Designing a minibinder against human RPABC3

The target is human RPABC3, a subunit of DNA-directed RNA polymerases I, II and III.

Target sequence: AGILFEDIFDVKDIDPEGKKFDRVSRLHCESESFKMDLILDVNIQIYPVDLGDKFRLVIASTLYEDGTLDDGEYNPTDDRPSRADQFEYVMYGKVYRIEGDETSTEAATRLSAYVSYGGLLMRLQGDANNLHGFEVDSRVYLLMKKLAF

Starting minibinder: MKPIQQLILKKEGYSVYVNVYKDKDKLRVIIDVSGVDDEKYKKYVKKALVEQYIEILKKSSYDSLLLSEDEIKEYHIIVFDGGNWTEIILKN

Folding the sequences together gives this model.
């Protein structure tokens, strides 16, 4: 309830076109199934990420685990279960564009969802069936946790 | 009031919360670092976040879609530190 997307991604490249921000890196990631492509800006000064890292990604409409809608304000003194408690890096932003992948040979079945987290970009691209929960102008949380081995 | 952006970093032993609010032509960025016992590390985290938001606010591009920056006349960054706070005001 409230989860729009979840997968595990592998960092394949970092800042391939150079940095625009000193403290932010643009990650190019692929899902483990190789069906989803992700571009994600992350503040690597406070949340370091290296090539070859794997991380769990969840996109959710609410931080409440029971799916209750929230207003985007996180209250650390609230003892209700929060999805943020199980993750390391959380951003809140807005879906601003959803479009077909015009470069894909599977054009009828692939979509790109674009989210801005205060100017930090996410592009999540893949099979439309995996992206049906995204709506333009909706607010979403990105929740991220690196996987250790 | 509902924030337009939020960042939460959770690490063993500490948390960072950033909330960004728009109030007409002012942008208010509230940075709260809690649970950090190491004052040098606390300063490092606060500085990194302040610099990140200053840089985002100054650059206008597709990657900086936060705020319709042409409409914002004042940036108000507030950093909380347990019971104390500091304030940075930048005018556009």
């Amino acid at each position: 309830a409230g989860i729009l997307f979840e997968d595990i991604f592998d960092v394949k490249d970092i800042d391939p076109e150079g940095k625009k921000f000193d403290r932010v890196s643009r990650l190019h990631c692929e899902s483990e199934s190789f069906k989803m492509d992700l571009i994600l800006d992350v503040n690597i000064q406070i949340y370091p990420v290296d090539l070859g890292d794997k991380f769990r990604l969840v996109i959710a409409s609410t931080l409440y685990e029971d799916g209750t809608l929230d207003d985007g304000e996180y209250n650390p003194t609230d003892d209700r279960p929060s999805r943020a408690d199980q993750f390391e890096y959380v951003m809140y932003g807005k879906v601003y564009r959803i479009e077909g992948d015009e470069t894909s040979t599977e054009a009828a079945t692939r979509l790109s969802a674009y989210v801005s987290y205060g100017g930090l970009l996410m592009r999540l691209q893949g099979d439309a069936n995996n992206l049906h929960g995204f709506e333009v102008d909706s607010r979403v949380y990105l929740l991220m946790k690196k996987l250790a081995f | 009031m509902k924030p337009i952006q939020q960042l939460i970093l959770k690490k063993e032993g500490y948390s960072v919360y950033v909330n960004v609010y728009k109030d007409k032509d002012k942008l208010r960025v509230i940075i709260d670092v809690s649970g950090v016992d190491d004052e040098k590390y606390k300063k490092y985290v606060k500085k990194a976040l302040v610099e990140q938001y200053i840089e985002i606010l100054k650059k206008s591009s597709y990657d900086s879609l936060l705020l319709s920056e042409d409409e914002i006349k004042e940036y108000h960054i507030i950093v909380f530190d347990g019971g104390n706070w500091t304030e940075i005001i930048l005018k556009n």

The structures and binding effects described here may be plausible, but all are computed rather than measured.

The first candidate changes glutamine 52 to alanine in the binder's first helix, and is predicted to destabilize the complex. Gln52 rests against the target's Val24 and hydrogen-bonds to its Asn43. With alanine, the binder cannot be placed reliably on the target. A methyl group has neither the reach nor the polar end of glutamine, which probably explains the loss. The starting sequence remains the working design.

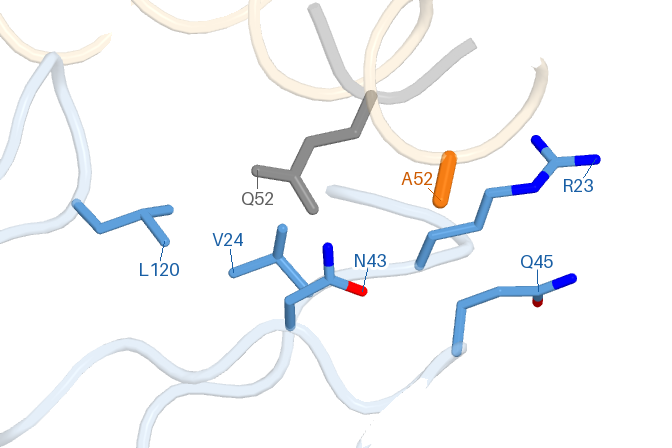
Glutamine 52 to alanine, with the old side chain in gray, the new one in orange, and target residues including Val24 and Asn43 in blue. Only one of the repeated predictions is pictured each time, with dashes for its possible hydrogen bonds; the text follows the consensus of the predictions, so the two can differ.

The next candidate makes two substitutions in that helix, tyrosine 44 to phenylalanine and leucine 57 to phenylalanine, and comes out level in the prediction. Without its hydroxyl, residue 44 loses a hydrogen bond to target Gln45 and only grazes it. Position 57 has no lasting contact with the target in either form. Other contacts come and go, perhaps offsetting the missing bond. Neither substitution is kept.

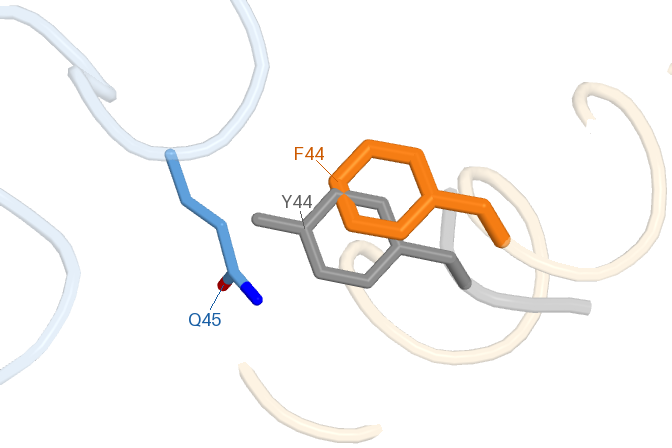
Tyrosine 44 to phenylalanine, beside target Gln45.

Changing tyrosine 17 to valine in the second strand, together with glutamate 55 to serine in the helix, gives a predicted loss. Valine still lies against target Tyr74 and Pro76, as the tyrosine does. Glu55 touches target Phe21 and Asp22 and hydrogen-bonds to the backbone of Asp22, whereas serine holds none of these contacts. That makes position 55 the likelier cause, although the paired substitutions cannot be separated. Both are dropped.

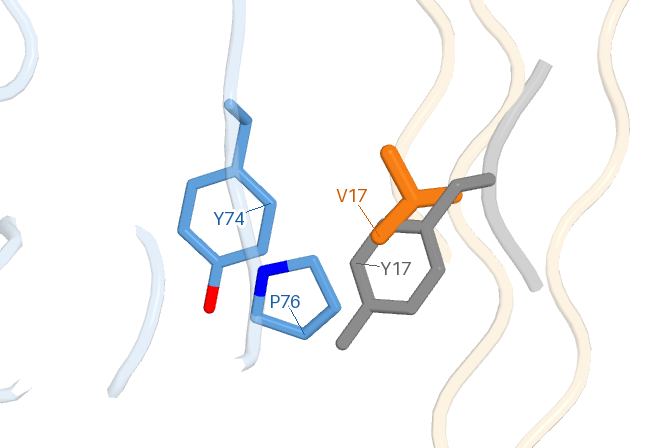
Tyrosine 17 to valine, with target Tyr74 and Pro76.

A candidate combining methionine 1 to asparagine at the binder's N-terminus with alanine 48 to glutamate in the helix comes out far behind in the prediction. Met1 only brushes target Glu73, while Ala48 sits just within reach of target Arg23, Asn43, Gln45 and Ile46. No reliable bound arrangement emerges for the variant. A long, charged side chain may crowd the space around position 48, but an effect of Asn1 cannot be excluded. The working design is unchanged.

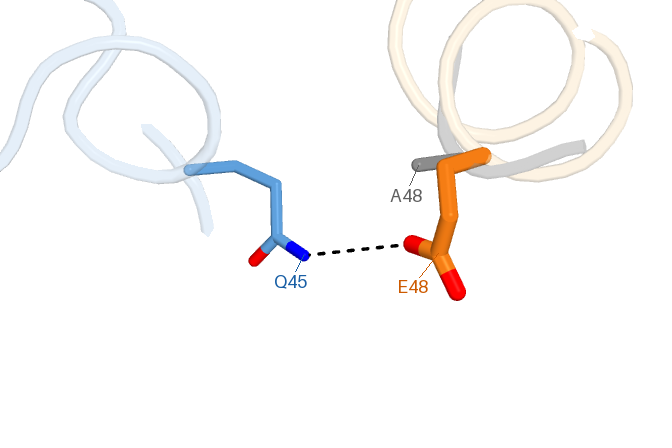
Alanine 48 to glutamate near target Gln45, with the old binder overlaid on the new pose.

Glutamate 55 to aspartate, made alone, is predicted to stabilize the complex. Shorter by one methylene, this helix residue keeps its contact with target Phe21 and its hydrogen bond to the backbone of target Asp22. It no longer presses against Asp22, though the two negative charges remain close. Binder Lys59 gains a salt bridge to that aspartate and binder Ser60 meets Phe21, while the binder's Tyr44 and Gln52 each give up a contact. The shorter acid may let the helix settle better against this target loop. Asp55 enters the working design.

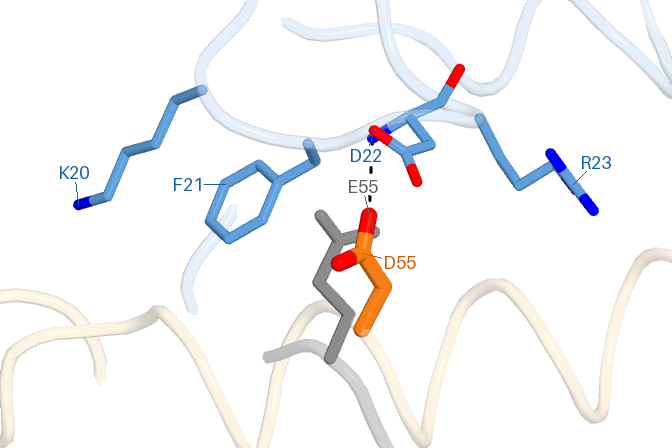
Glutamate 55 to aspartate, with target Lys20, Phe21, Asp22 and Arg23.

Glutamine 5 to asparagine in the first strand, paired with alanine 48 to serine, brings a predicted gain. Asn5 stays against target Tyr117 and Gly118 but lacks the glutamine's hydrogen bond to the Tyr117 backbone. Ser48 turns a simple contact with target Gln45 into a hydrogen bond. Around it, binder Tyr44, Val45 and Gln52 close onto target Gln45, Ile46 and Val24, respectively. A small hydroxyl plausibly suits this polar spot, though this candidate alone cannot assign the credit. Both substitutions are carried forward.

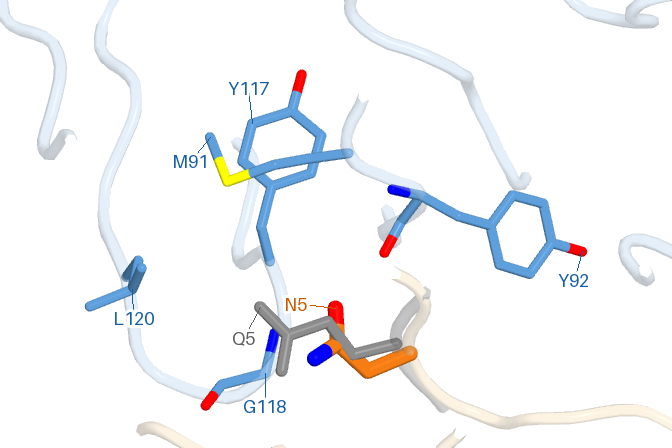
Glutamine 5 to asparagine, among target residues including Tyr92, Tyr117 and Gly118.

Returning serine 48 to alanine, with Asn5 left in place, comes out behind in the prediction. The hydrogen bond to target Gln45 disappears, and binder Val45 and Gln52 draw away from target Ile46 and Val24. Because only one residue changes, this comparison isolates a contribution from serine, probably through a hydroxyl that steadies the helix without adding much bulk. The working design keeps Ser48.

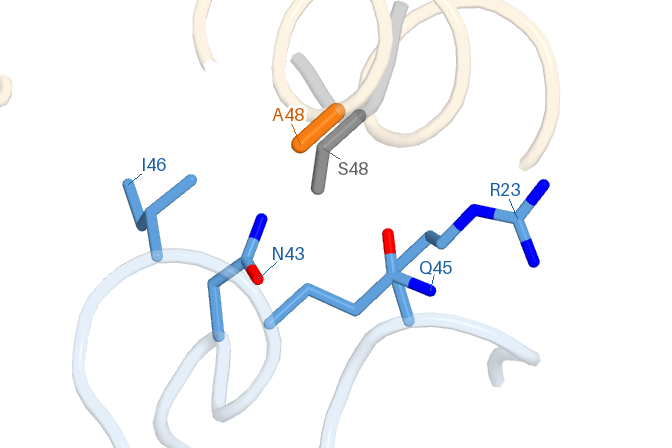
Serine 48 to alanine, with target Arg23, Asn43, Gln45 and Ile46.

Two neighboring helix substitutions, glutamate 51 to tryptophan and glutamine 52 to aspartate, are predicted to destabilize the complex severely. In the working design, Glu51 forms a salt bridge with target Arg23, and Gln52 engages target Val24 and Asn43. The variant's placement is too uncertain to read new contacts from it. Tryptophan offers bulk in place of a complementary charge, while aspartate is shorter than glutamine and lacks its hydrogen-bond donor. Either could be responsible, and neither is kept.

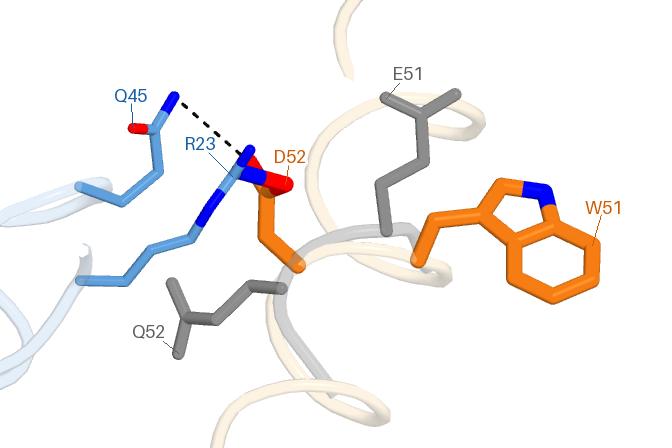
Glutamate 51 to tryptophan and glutamine 52 to aspartate near target Arg23 and Gln45, with the old binder overlaid on the new pose.

In a binder loop beyond the helix, serine 64 to glutamate comes out ahead in the prediction. The backbone at this position keeps its hydrogen bond to target Ser116, and the new side chain adds a salt bridge to target Lys20, which binder Lys59 now also leans against. The benefit probably comes from a polar side chain long enough to reach Lys20. Glu64 joins the working design.

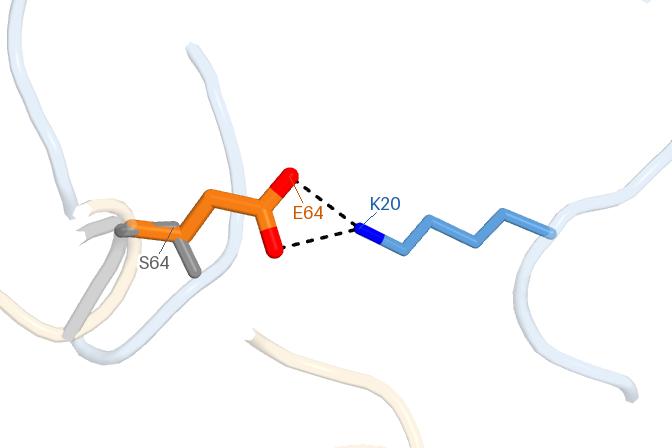
Serine 64 to glutamate, beside target Lys20.

Asparagine 19 to tyrosine, in the second strand, leaves predicted stability about the same. Asn19 has no persistent partner on the target, whereas tyrosine reaches the backbone of target Tyr74 with a hydrogen bond. Binder Gln6 also gains contacts, and binder Lys10 loses one with target Ala84. The contacts do not explain why these additions bring no benefit. Asn19 stays.

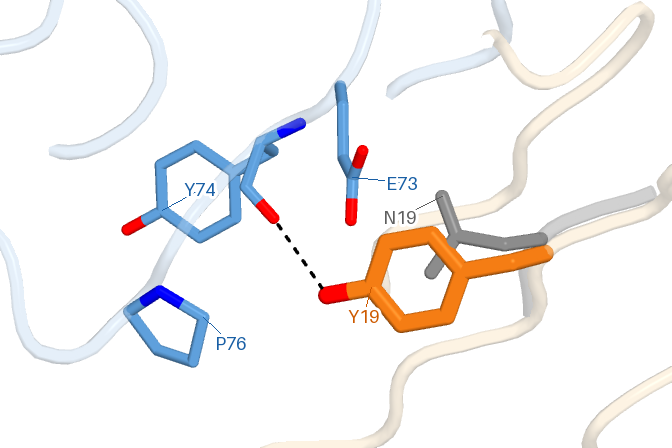
Asparagine 19 to tyrosine, with target Glu73, Tyr74 and Pro76.

Changing glutamate 64 to glutamine makes no appreciable difference to the prediction. The loop's salt bridge to target Lys20 becomes a hydrogen bond, and its backbone bond to target Ser116 persists. Although other contacts shift too, this suggests that reach and polarity matter more here than charge. The working design retains Glu64.

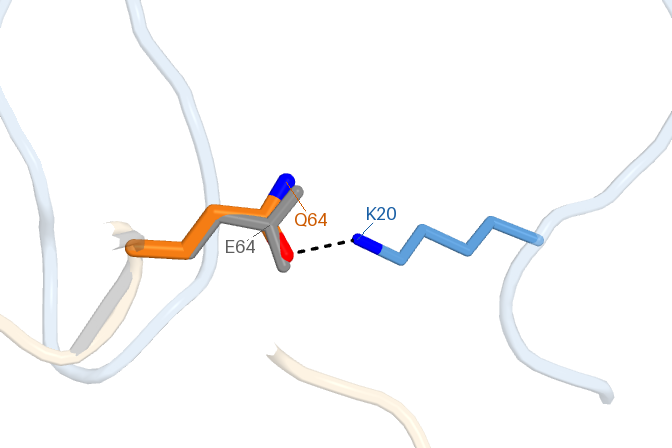
Glutamate 64 to glutamine, beside target Lys20.

A candidate with glutamine 6 to lysine and lysine 11 to arginine, both in the first strand, yields a predicted gain. Residue 6 still lies against target Tyr92 and pairs with it backbone to backbone. Lys11 has no stable target contact, but arginine, with its broad hydrogen-donating end, bonds to the backbone of target Ile46. That bond is a plausible explanation, though neither substitution is tested alone. Both are adopted.

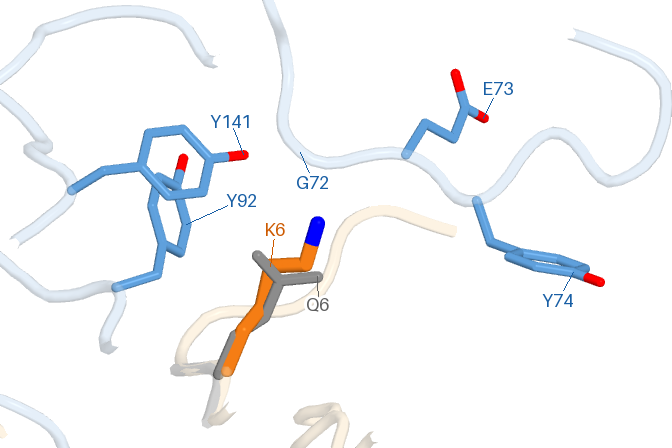
Glutamine 6 to lysine, among target residues including Gly72, Tyr92 and Tyr141.

Leucine 9 to phenylalanine in the first strand, together with isoleucine 56 to alanine in the helix, produces a large predicted loss. Phe9 meets the same target residues as leucine, Ile46 and Tyr47, but the nearby bond from binder Arg11 to Ile46 is gone. Ile56 covers target Phe21 and Leu120, whereas alanine leaves both and only skims target Gly118. Lost hydrophobic packing at 56, a strand disturbed by the larger ring at 9, or both could account for the result. The pair is discarded.

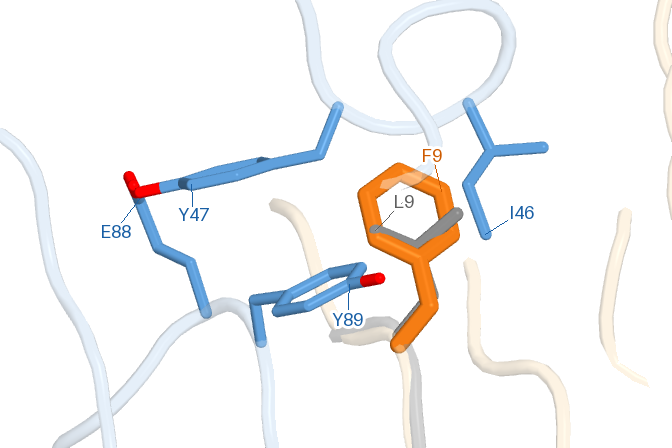
Leucine 9 to phenylalanine, with target Ile46, Tyr47, Glu88 and Tyr89.

Isoleucine 56 to valine comes out slightly ahead in the prediction. Valine preserves the contacts with target Phe21 and Leu120 and adds one with target Gly119. Elsewhere, binder Lys10 gains packing against target Asp85, and binder Gln52 loses packing against target Asn43 while keeping its hydrogen bond. A slightly smaller branched side chain may fit this hydrophobic patch a little more comfortably. Val56 is kept.

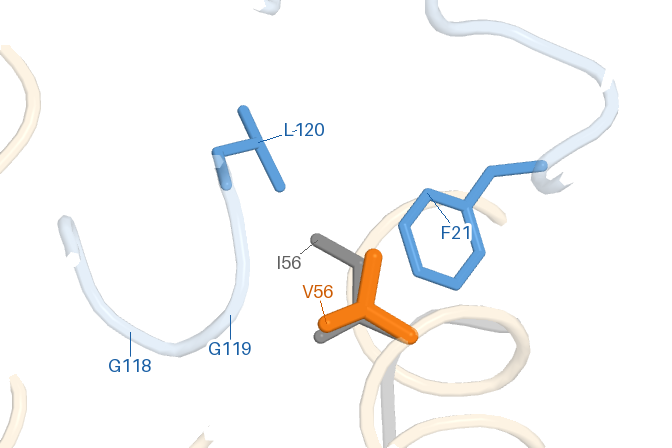
Isoleucine 56 to valine, with target Phe21, Gly118, Gly119 and Leu120.

The best design overall carries Asn5, Lys6, Arg11, Ser48, Asp55, Val56 and Glu64. It comes out far ahead of the start in the prediction, and its interface is modelled with confidence.

Final sequence: MKPINKLILKREGYSVYVNVYKDKDKLRVIIDVSGVDDEKYKKYVKKSLVEQYIDVLKKSSYDELLLSEDEIKEYHIIVFDGGNWTEIILKN

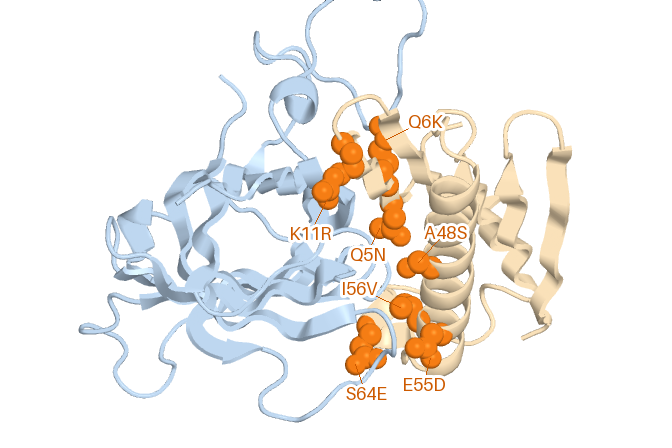
The whole final complex, with the target in pale blue, the binder in pale orange, and side chains that differ from the start as orange spheres.

Against this target, the predictions favor a binder that engages through both a strand and a helix. Strand positions 6, 8 and 10 pair backbone to backbone with target Tyr92, Val90 and Glu88. Hydrophobic side chains at 7, 8 and 9 supply packing, and binder Lys10 matches the charge of target Asp85. Lys6 and Arg11 are favored as a pair, although the arginine's hydrogen bond is not seen in the final model.

Along the binder's helix, the predictions favor a small hydroxyl at 48 for target Gln45, glutamine at 52 for target Val24 and Asn43, a short acid at 55 beside target Phe21 and Asp22, and a branched hydrophobic residue at 56 for target Phe21 and Leu120. Glutamate at 51 maintains a salt bridge to target Arg23, and loop position 64 does well with glutamate or glutamine reaching target Lys20. Alanine is best avoided at 48 and 52. Glutamate at 48, tryptophan at 51, aspartate at 52, serine at 55, alanine at 56 and phenylalanine at 9 also call for caution, though each appears only as half of a pair with a predicted loss.